The target, a helix-turn-helix protein from Bacillales: MNTPDHDFGQYLKKLRKAAGLTVNELAEKVSVSQPYISNIENGKRGAPSLKKLKKFAEPLGVSYQHLMYEAGYWDLLSSVDEKYTEGDLGATLHKKKVVFGEHELTDDDKKLVVMFLKALVEGRDN

The starting binder, an 81-residue minibinder: SDREAARRFRRRILRAARQIARGPGDPRAVARALRRLERINRELIRAVDSFSETEEGERAVVLLGFALLILMRLARRLLAR

A model of the two together, with the target as the first chain:
Amino acid sequence: MNTPDHDFGQYLKKLRKAAGLTVNELAEKVSVSQPYISNIENGKRGAPSLKKLKKFAEPLGVSYQHLMYEAGYWDLLSSVDEKYTEGDLGATLHKKKVVFGEHELTDDDKKLVVMFLKALVEGRDN
Amino acid sequence: SDREAARRFRRRILRAARQIARGPGDPRAVARALRRLERINRELIRAVDSFSETEEGERAVVLLGFALLILMRLARRLLAR
């Protein structure tokens, strides 16, 4: 049940229209067929592969990582069991109040710390 | 190989991260680290075609990409202060 409330196709359509591009114009810029784009936008096809996805960044005016995030690629980093155990930093960061020095961490700060630590730890295992 | 390519990117990213970590009192070092991260990011995007379309290869690209995004955001926040 990967991201049933998340629709990359609707996001792609929104970005395409904001960039002033027709389906055909976007398809030409990223070197895919027009049905490839329309099927993604209509939900008949999932998000592009990472190799195809990188071509969308420039025409749509967004970063590759933003596209990766909206396409659900962040979930590849979450395949580890999400149960918290004693000593788990994720569990510590879920506490109501967490400080670093004199600063209380916001929810956004906590999210960034978790994302960064996952990137470091999982890259080490490659 | 995917593993070797990922390790080369990871080492360069970590070097920049250490520069940022030492840098709240040294905005010039943070700015240099940000420029380095931006260059690494462009190089990664160009190198995506060289990574395997296996789960392992995709995972490496995604992991490196988000590490770069997070560090660049951190560096920009430090420089805006």

The site combines the target's charged K51 and K54 and polar Q65 with a largely hydrophobic surface that includes L50, Y64, M68, Y69, Y73, W74, L77, F116 and L120. The binder meets it mainly through helices 2 and 3. Every structure and outcome here is computed, not measured. Swaps always refer to the binder, and each round builds on the current lead, initially the starting design.

## Round 1

Is G65L+L69A a predicted improvement in binding? Yes, and it becomes the current lead. In helix 3, glycine offers only a backbone hydrogen bond to target Q65. Leucine keeps that bond and nestles against target Y64, Q65 and M68, while the smaller A69 still reaches Q65. Filling empty space with a helix-friendly hydrophobic residue plausibly helps, though neither swap is tested alone.

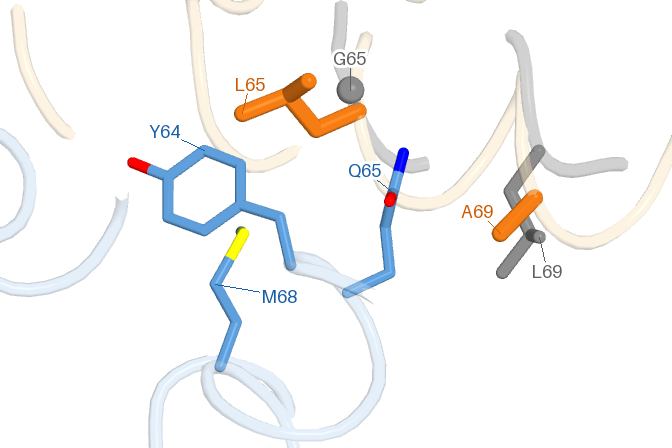
G65L+L69A beside target Y64, Q65 and M68, with old side chains gray, new ones orange and target residues blue. These views use one predicted model apiece and draw its polar contacts as dashes; the text goes by what most predictions agree on, which may be fewer bonds.

## Round 2

Does R46E+E58Q+V61I hurt or help predicted binding? Neither, so the lead stands. Position 46 in helix 2 only grazes target K54 with either charge. In helix 3, Q58 trades contact with target Y73 for a brush with L50 and L76, and position 61 stays at the fringe of target L50. Such peripheral contacts seem to matter little.

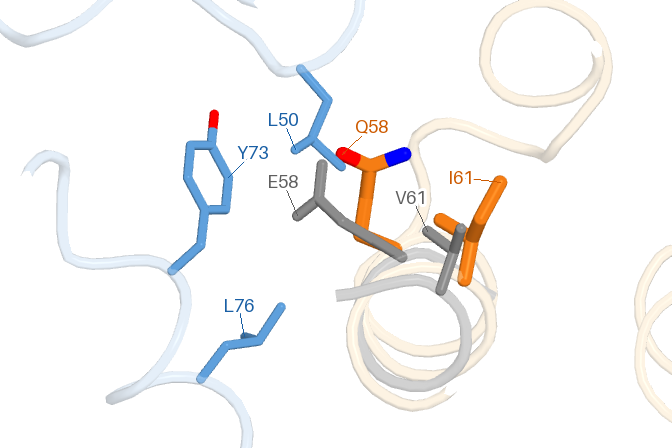
E58Q+V61I with target L50, Y73 and L76.

## Round 3

Hypothetically, would D49F+E58K make modelled binding worse or better? Much worse, with no reliable placement on the target. In the lead, D49 of helix 2 forms a salt bridge with target K54 and a backbone hydrogen bond to K51. Phenylalanine cannot pair with a charge, and K58 adds positive charge on a face approaching these lysines, so electrostatics may be responsible.

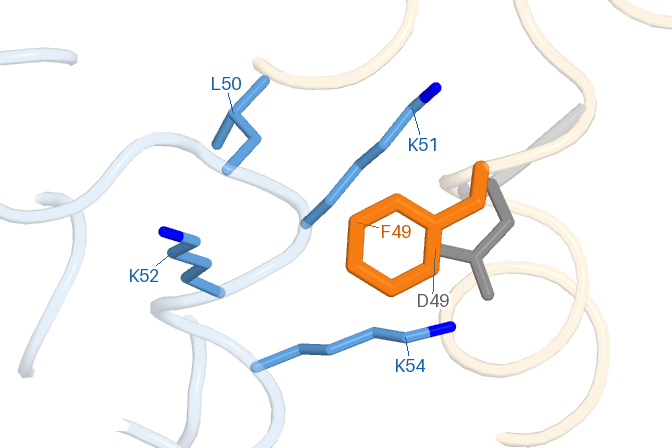
D49F overlaid on the lead's pose, near target L50, K51, K52 and K54.

## Round 4

Is A17P+D49R+L68F expected to bind better than the lead? No, it is a large step backward, and no convincing complex emerges. A17 rests against target F116, and proline there could kink helix 1. R49 would set a positive charge against target K54. L68 in helix 3 only skims target Q65, making its part harder to guess.

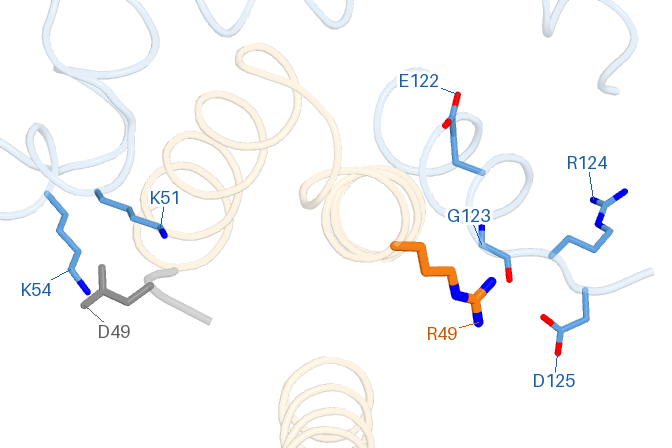
D49R superimposed on the lead's pose, with target K51, K54 and E122 to D125.

## Round 5

Does L14V+F66D+L71F hurt or help in the prediction? It hurts badly. F66 in helix 3 lies among target M68, Y69, Y73, W74 and L77. Aspartate hydrogen-bonds to Y69 and retains L77 but loses the rest, and a charge is probably costly in so hydrophobic a spot. V14 in helix 1 lets go of target L120, while F71 preserves contact with target F116.

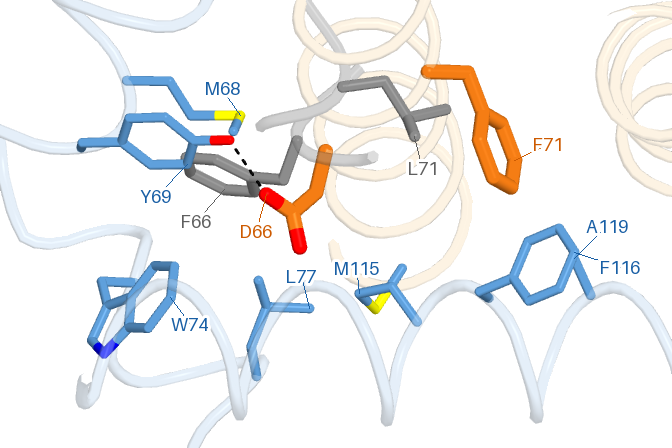
F66D+L71F with target M68, Y69, W74, L77 and F116.

## Round 6

Would R3N+F66W+L74Y make predicted binding worse or better? Far worse. W66 touches target W74, L77 and M115 but gives up M68, Y69 and Y73, suggesting that the larger ring cannot settle where phenylalanine does. N3 in helix 1 merely brushes target N126, and binder position 74 makes no lasting contact either way.

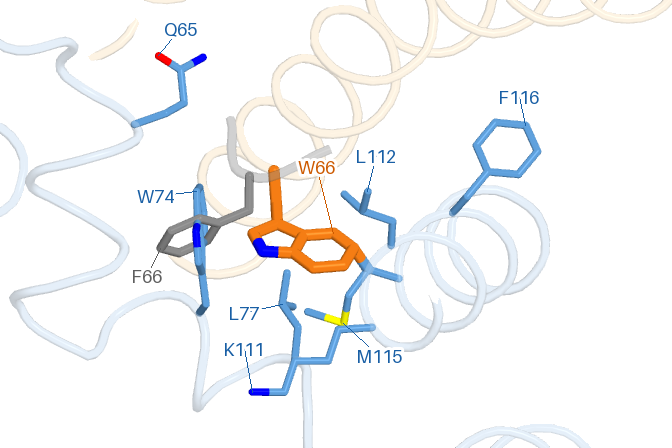
F66W beside target W74, L77 and M115.

## Round 7

Is R10K+I45V+R59W an improvement in modelled binding? No, it is a step backward, and the binder shifts. K10 in helix 1 keeps the hydrogen bond to target L120's backbone, and V45 in helix 2 still meets target K54 and Y64. In helix 3, W59 exchanges a salt bridge with target E122 for contact with L76 and V80, possibly a poor trade.

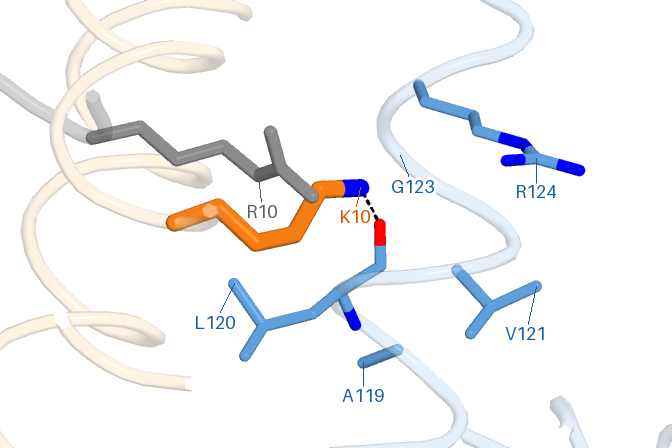
R10K near target L120, G123 and R124.

## Round 8

Is E53W+F66V expected to hurt or help binding? It hurts greatly, leaving the binder without a dependable position. E53, in the loop before helix 3, forms a salt bridge with target K51 that tryptophan cannot make. Valine is probably too short to span the target's M68 to W74 patch. Either loss could explain the result.

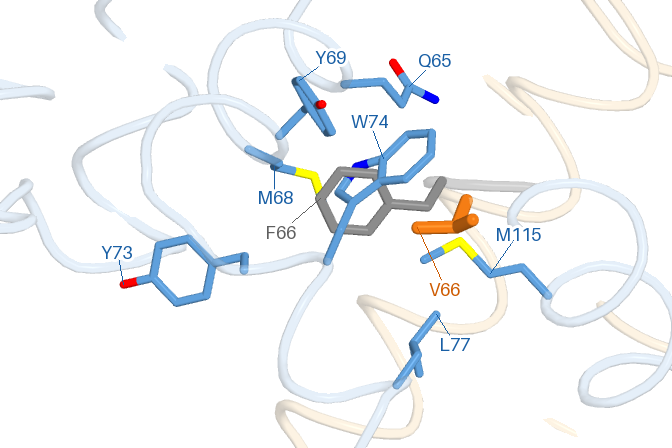
F66V placed in the site formed by target M68, Y69, Y73, W74 and L77.

## Round 9

Hypothetically, would N41E+F51V+A69L be worse or better in the model? Much worse. Yet E41 in helix 2 still hydrogen-bonds to target Q65, L69 still touches that glutamine, and the loop's V51 remains marginal to target K51. Binder R73 loses its salt bridge with target D108, but the contacts do not really explain a drop this large.

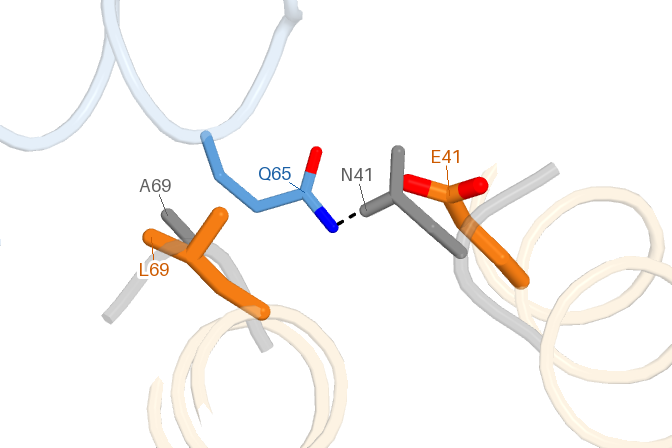
N41E+A69L around target Q65.

## Round 10

Is R7Y+V48I+F66L predicted to improve on the lead? No, it falls far behind, with no credible docking. Tyrosine cannot keep the salt bridge from R7 in helix 1 to target D125. Isoleucine adds bulk where V48 of helix 2 meets target L50 and K51. L66 stays hydrophobic but lacks the flat ring that may suit the target's aromatic residues.

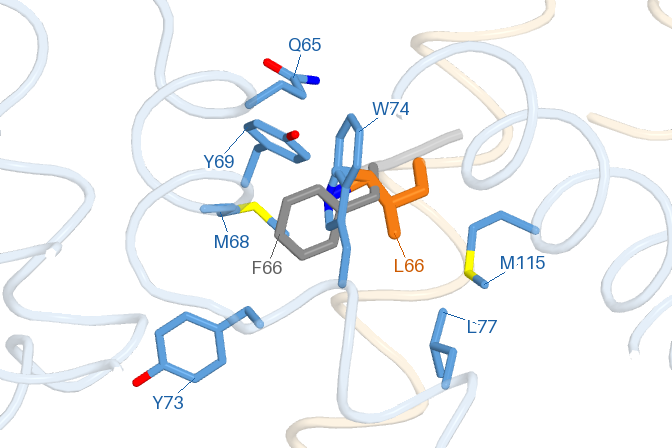
F66L with target M68, Y69, Y73, W74 and L77.

## Round 11

Does L65M+A69S+L71A hurt or help computed binding? It hurts severely. M65 keeps leucine's neighbors but not its backbone hydrogen bond to target Q65, which S69 still touches. Farther along helix 3, A71 no longer reaches target F116. Binder V62 and F66 also lose target L50 and M68, respectively, suggesting a looser hydrophobic fit.

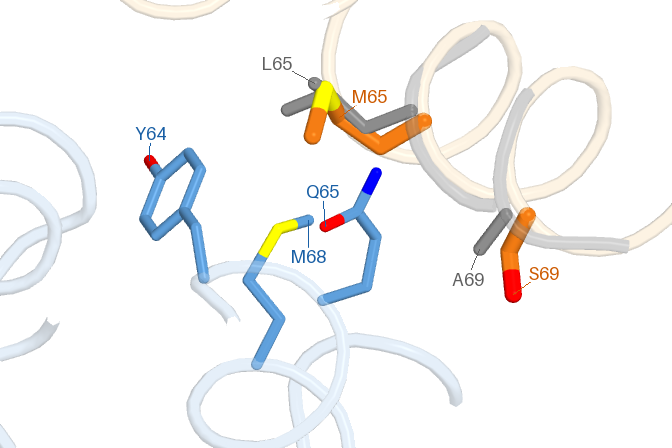
L65M+A69S by target Y64, Q65 and M68, with the old binder laid onto the new pose.

## Round 12

Would I45V+L63K leave predicted binding worse or better? Neither, and the lead is retained. V45 again preserves its contacts with target K54 and Y64. In helix 3, L63 lies against target L77, K118 and A119, whereas lysine only grazes L77, and the binder shifts. Both larger hydrophobic residues appear dispensable, which points toward the other swaps in round 7.

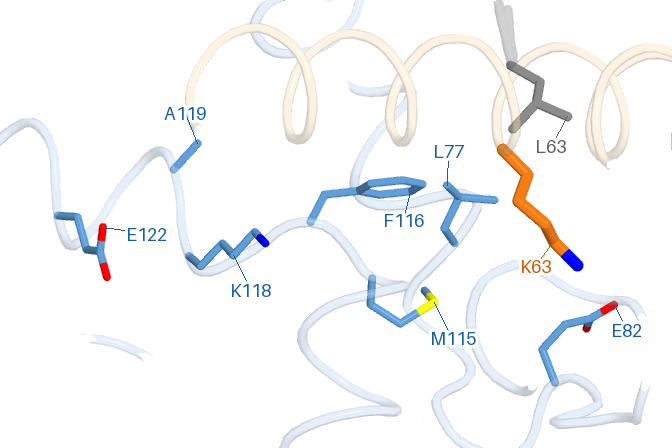
L63K near target L77, K118 and A119.

## Round 13

Is R46K+L65R+F66Y a modelled improvement? No, it is far worse, and the complex becomes uncertain. K46 is a mild change at the interface's edge. R65, however, would bring a charge to where leucine covers target Y64 and M68, and Y66 adds a hydroxyl in the neighboring hydrophobic patch. Burying these polar groups is the likelier problem.

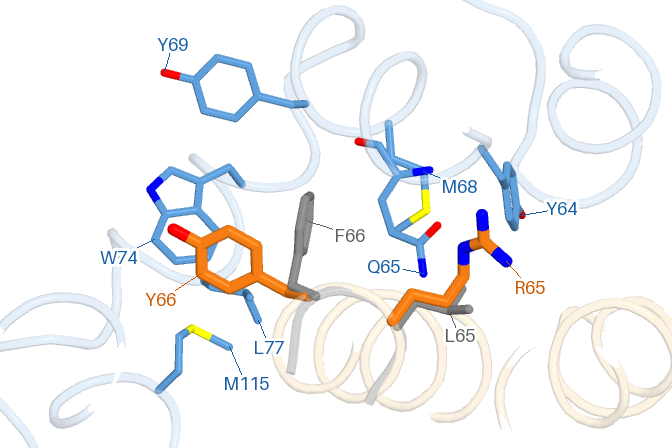
L65R+F66Y laid onto the lead's pose, with target Y64, M68, Y69 and W74.

## Round 14

Does E58R+F66I+R77I hurt or help, by prediction? It hurts substantially. Like tryptophan, I66 contacts target W74, L77 and M115 while abandoning M68, Y69 and Y73, so hydrophobicity alone seems insufficient. R58 moves from target Y73 to L50, and I77, late in helix 3, forfeits a salt bridge with target D109.

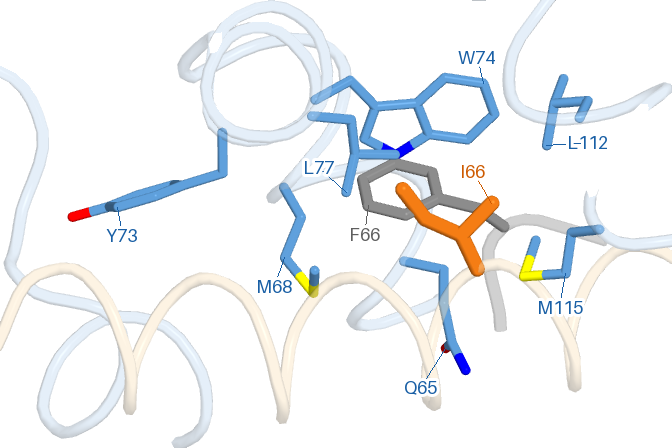
F66I with target M68, Y73, W74, L77 and M115.

## Round 15

Hypothetically, would D49R+R77Y make expected binding worse or better? Far worse, with no trustworthy binding arrangement. Tyrosine cannot maintain the salt bridge to target D109, and R49 would confront target K54 with a like charge. The shared collapse in rounds 3 and 4 makes losing D49 the stronger suspect.

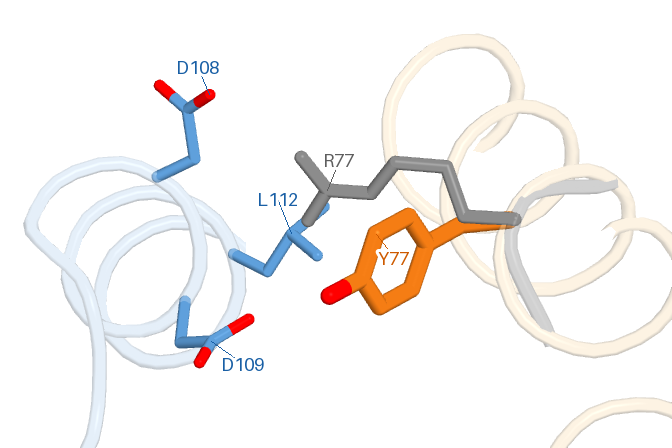
R77Y overlaid on the lead's pose, near target D108, D109 and L112.

## Round 16

Is E53R+E58H+A67G an improvement in predicted binding? No, it is a step backward. R53 loses the salt bridge to target K51, and backbone hydrogen bonds from binder I45 and D49 to the target's lysines also vanish, hinting that this edge lifts away. H58 contacts target L50 and Y73. G67 drops a faint contact with target M115 and may weaken helix 3.

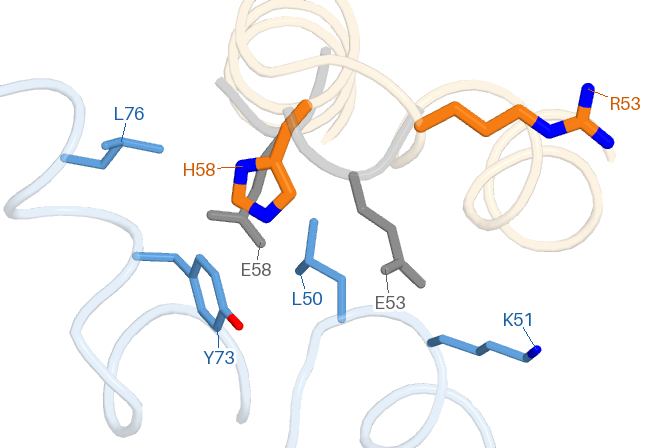
E53R+E58H with target L50, K51, Y73 and L76.

## Round 17

Does L14R+L63A+R73D hurt or help modelled binding? It helps, and this becomes the current lead. R14 releases target L120, A63 retains just a trace of contact with target L77, and D73 in helix 3 gives up the salt bridge to target D108. The binder shifts, and its R77 also parts from target D109. These losses do not explain the gain, though a smaller residue at 63 might let the helix seat differently.

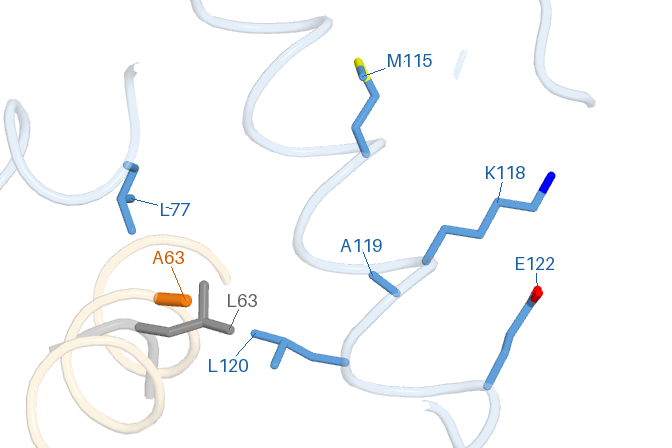
L63A near target L77, K118 and A119.

## The best design

The round 17 design is the best overall. It carries G65L+L69A and L14R+L63A+R73D, and is confidently modelled and predicted to bind far better than the start.

Its sequence: SDREAARRFRRRIRRAARQIARGPGDPRAVARALRRLERINRELIRAVDSFSETEEGERAVVALLFALAILMDLARRLLAR

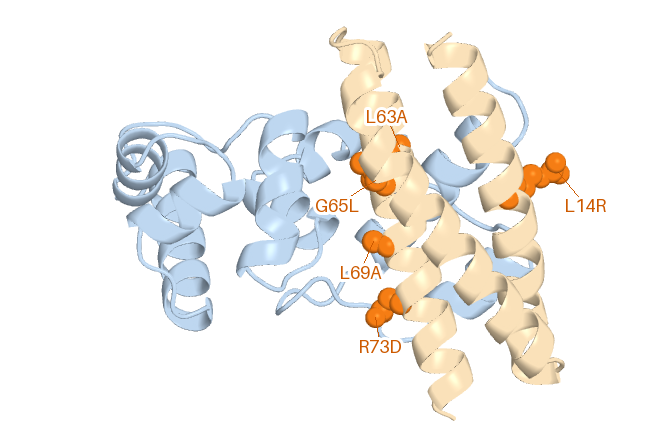
The final complex, with the target pale blue, the binder pale orange and changed side chains as orange spheres.

## What this target wants

The predictions favor a hydrophobic center on binder helix 3: V62 against target L50, M68, Y73 and L77, L65 against target Y64, Q65 and M68, and F66 against target M68, Y69, Y73 and W74. Every variant replacing F66 fares far worse, although each carries other swaps too.

Beside that center, they favor acidic D49 and E53 facing target K54 and K51, with compact hydrophobic residues at binder positions 45 and 48. Near target Q65, the best design has a hydrogen-bonding N41 and a small A69. Its R10 holds the target's tail through L120's backbone and D125.

Large hydrophobic residues at binder positions 14 and 63 appear unnecessary, as do the salt bridges from 73 and 77. The predictions argue against positive charge opposite the target's lysines, polar groups at 65 or 66, and reshaping the phenylalanine, and they suggest caution with proline or glycine inside the helices.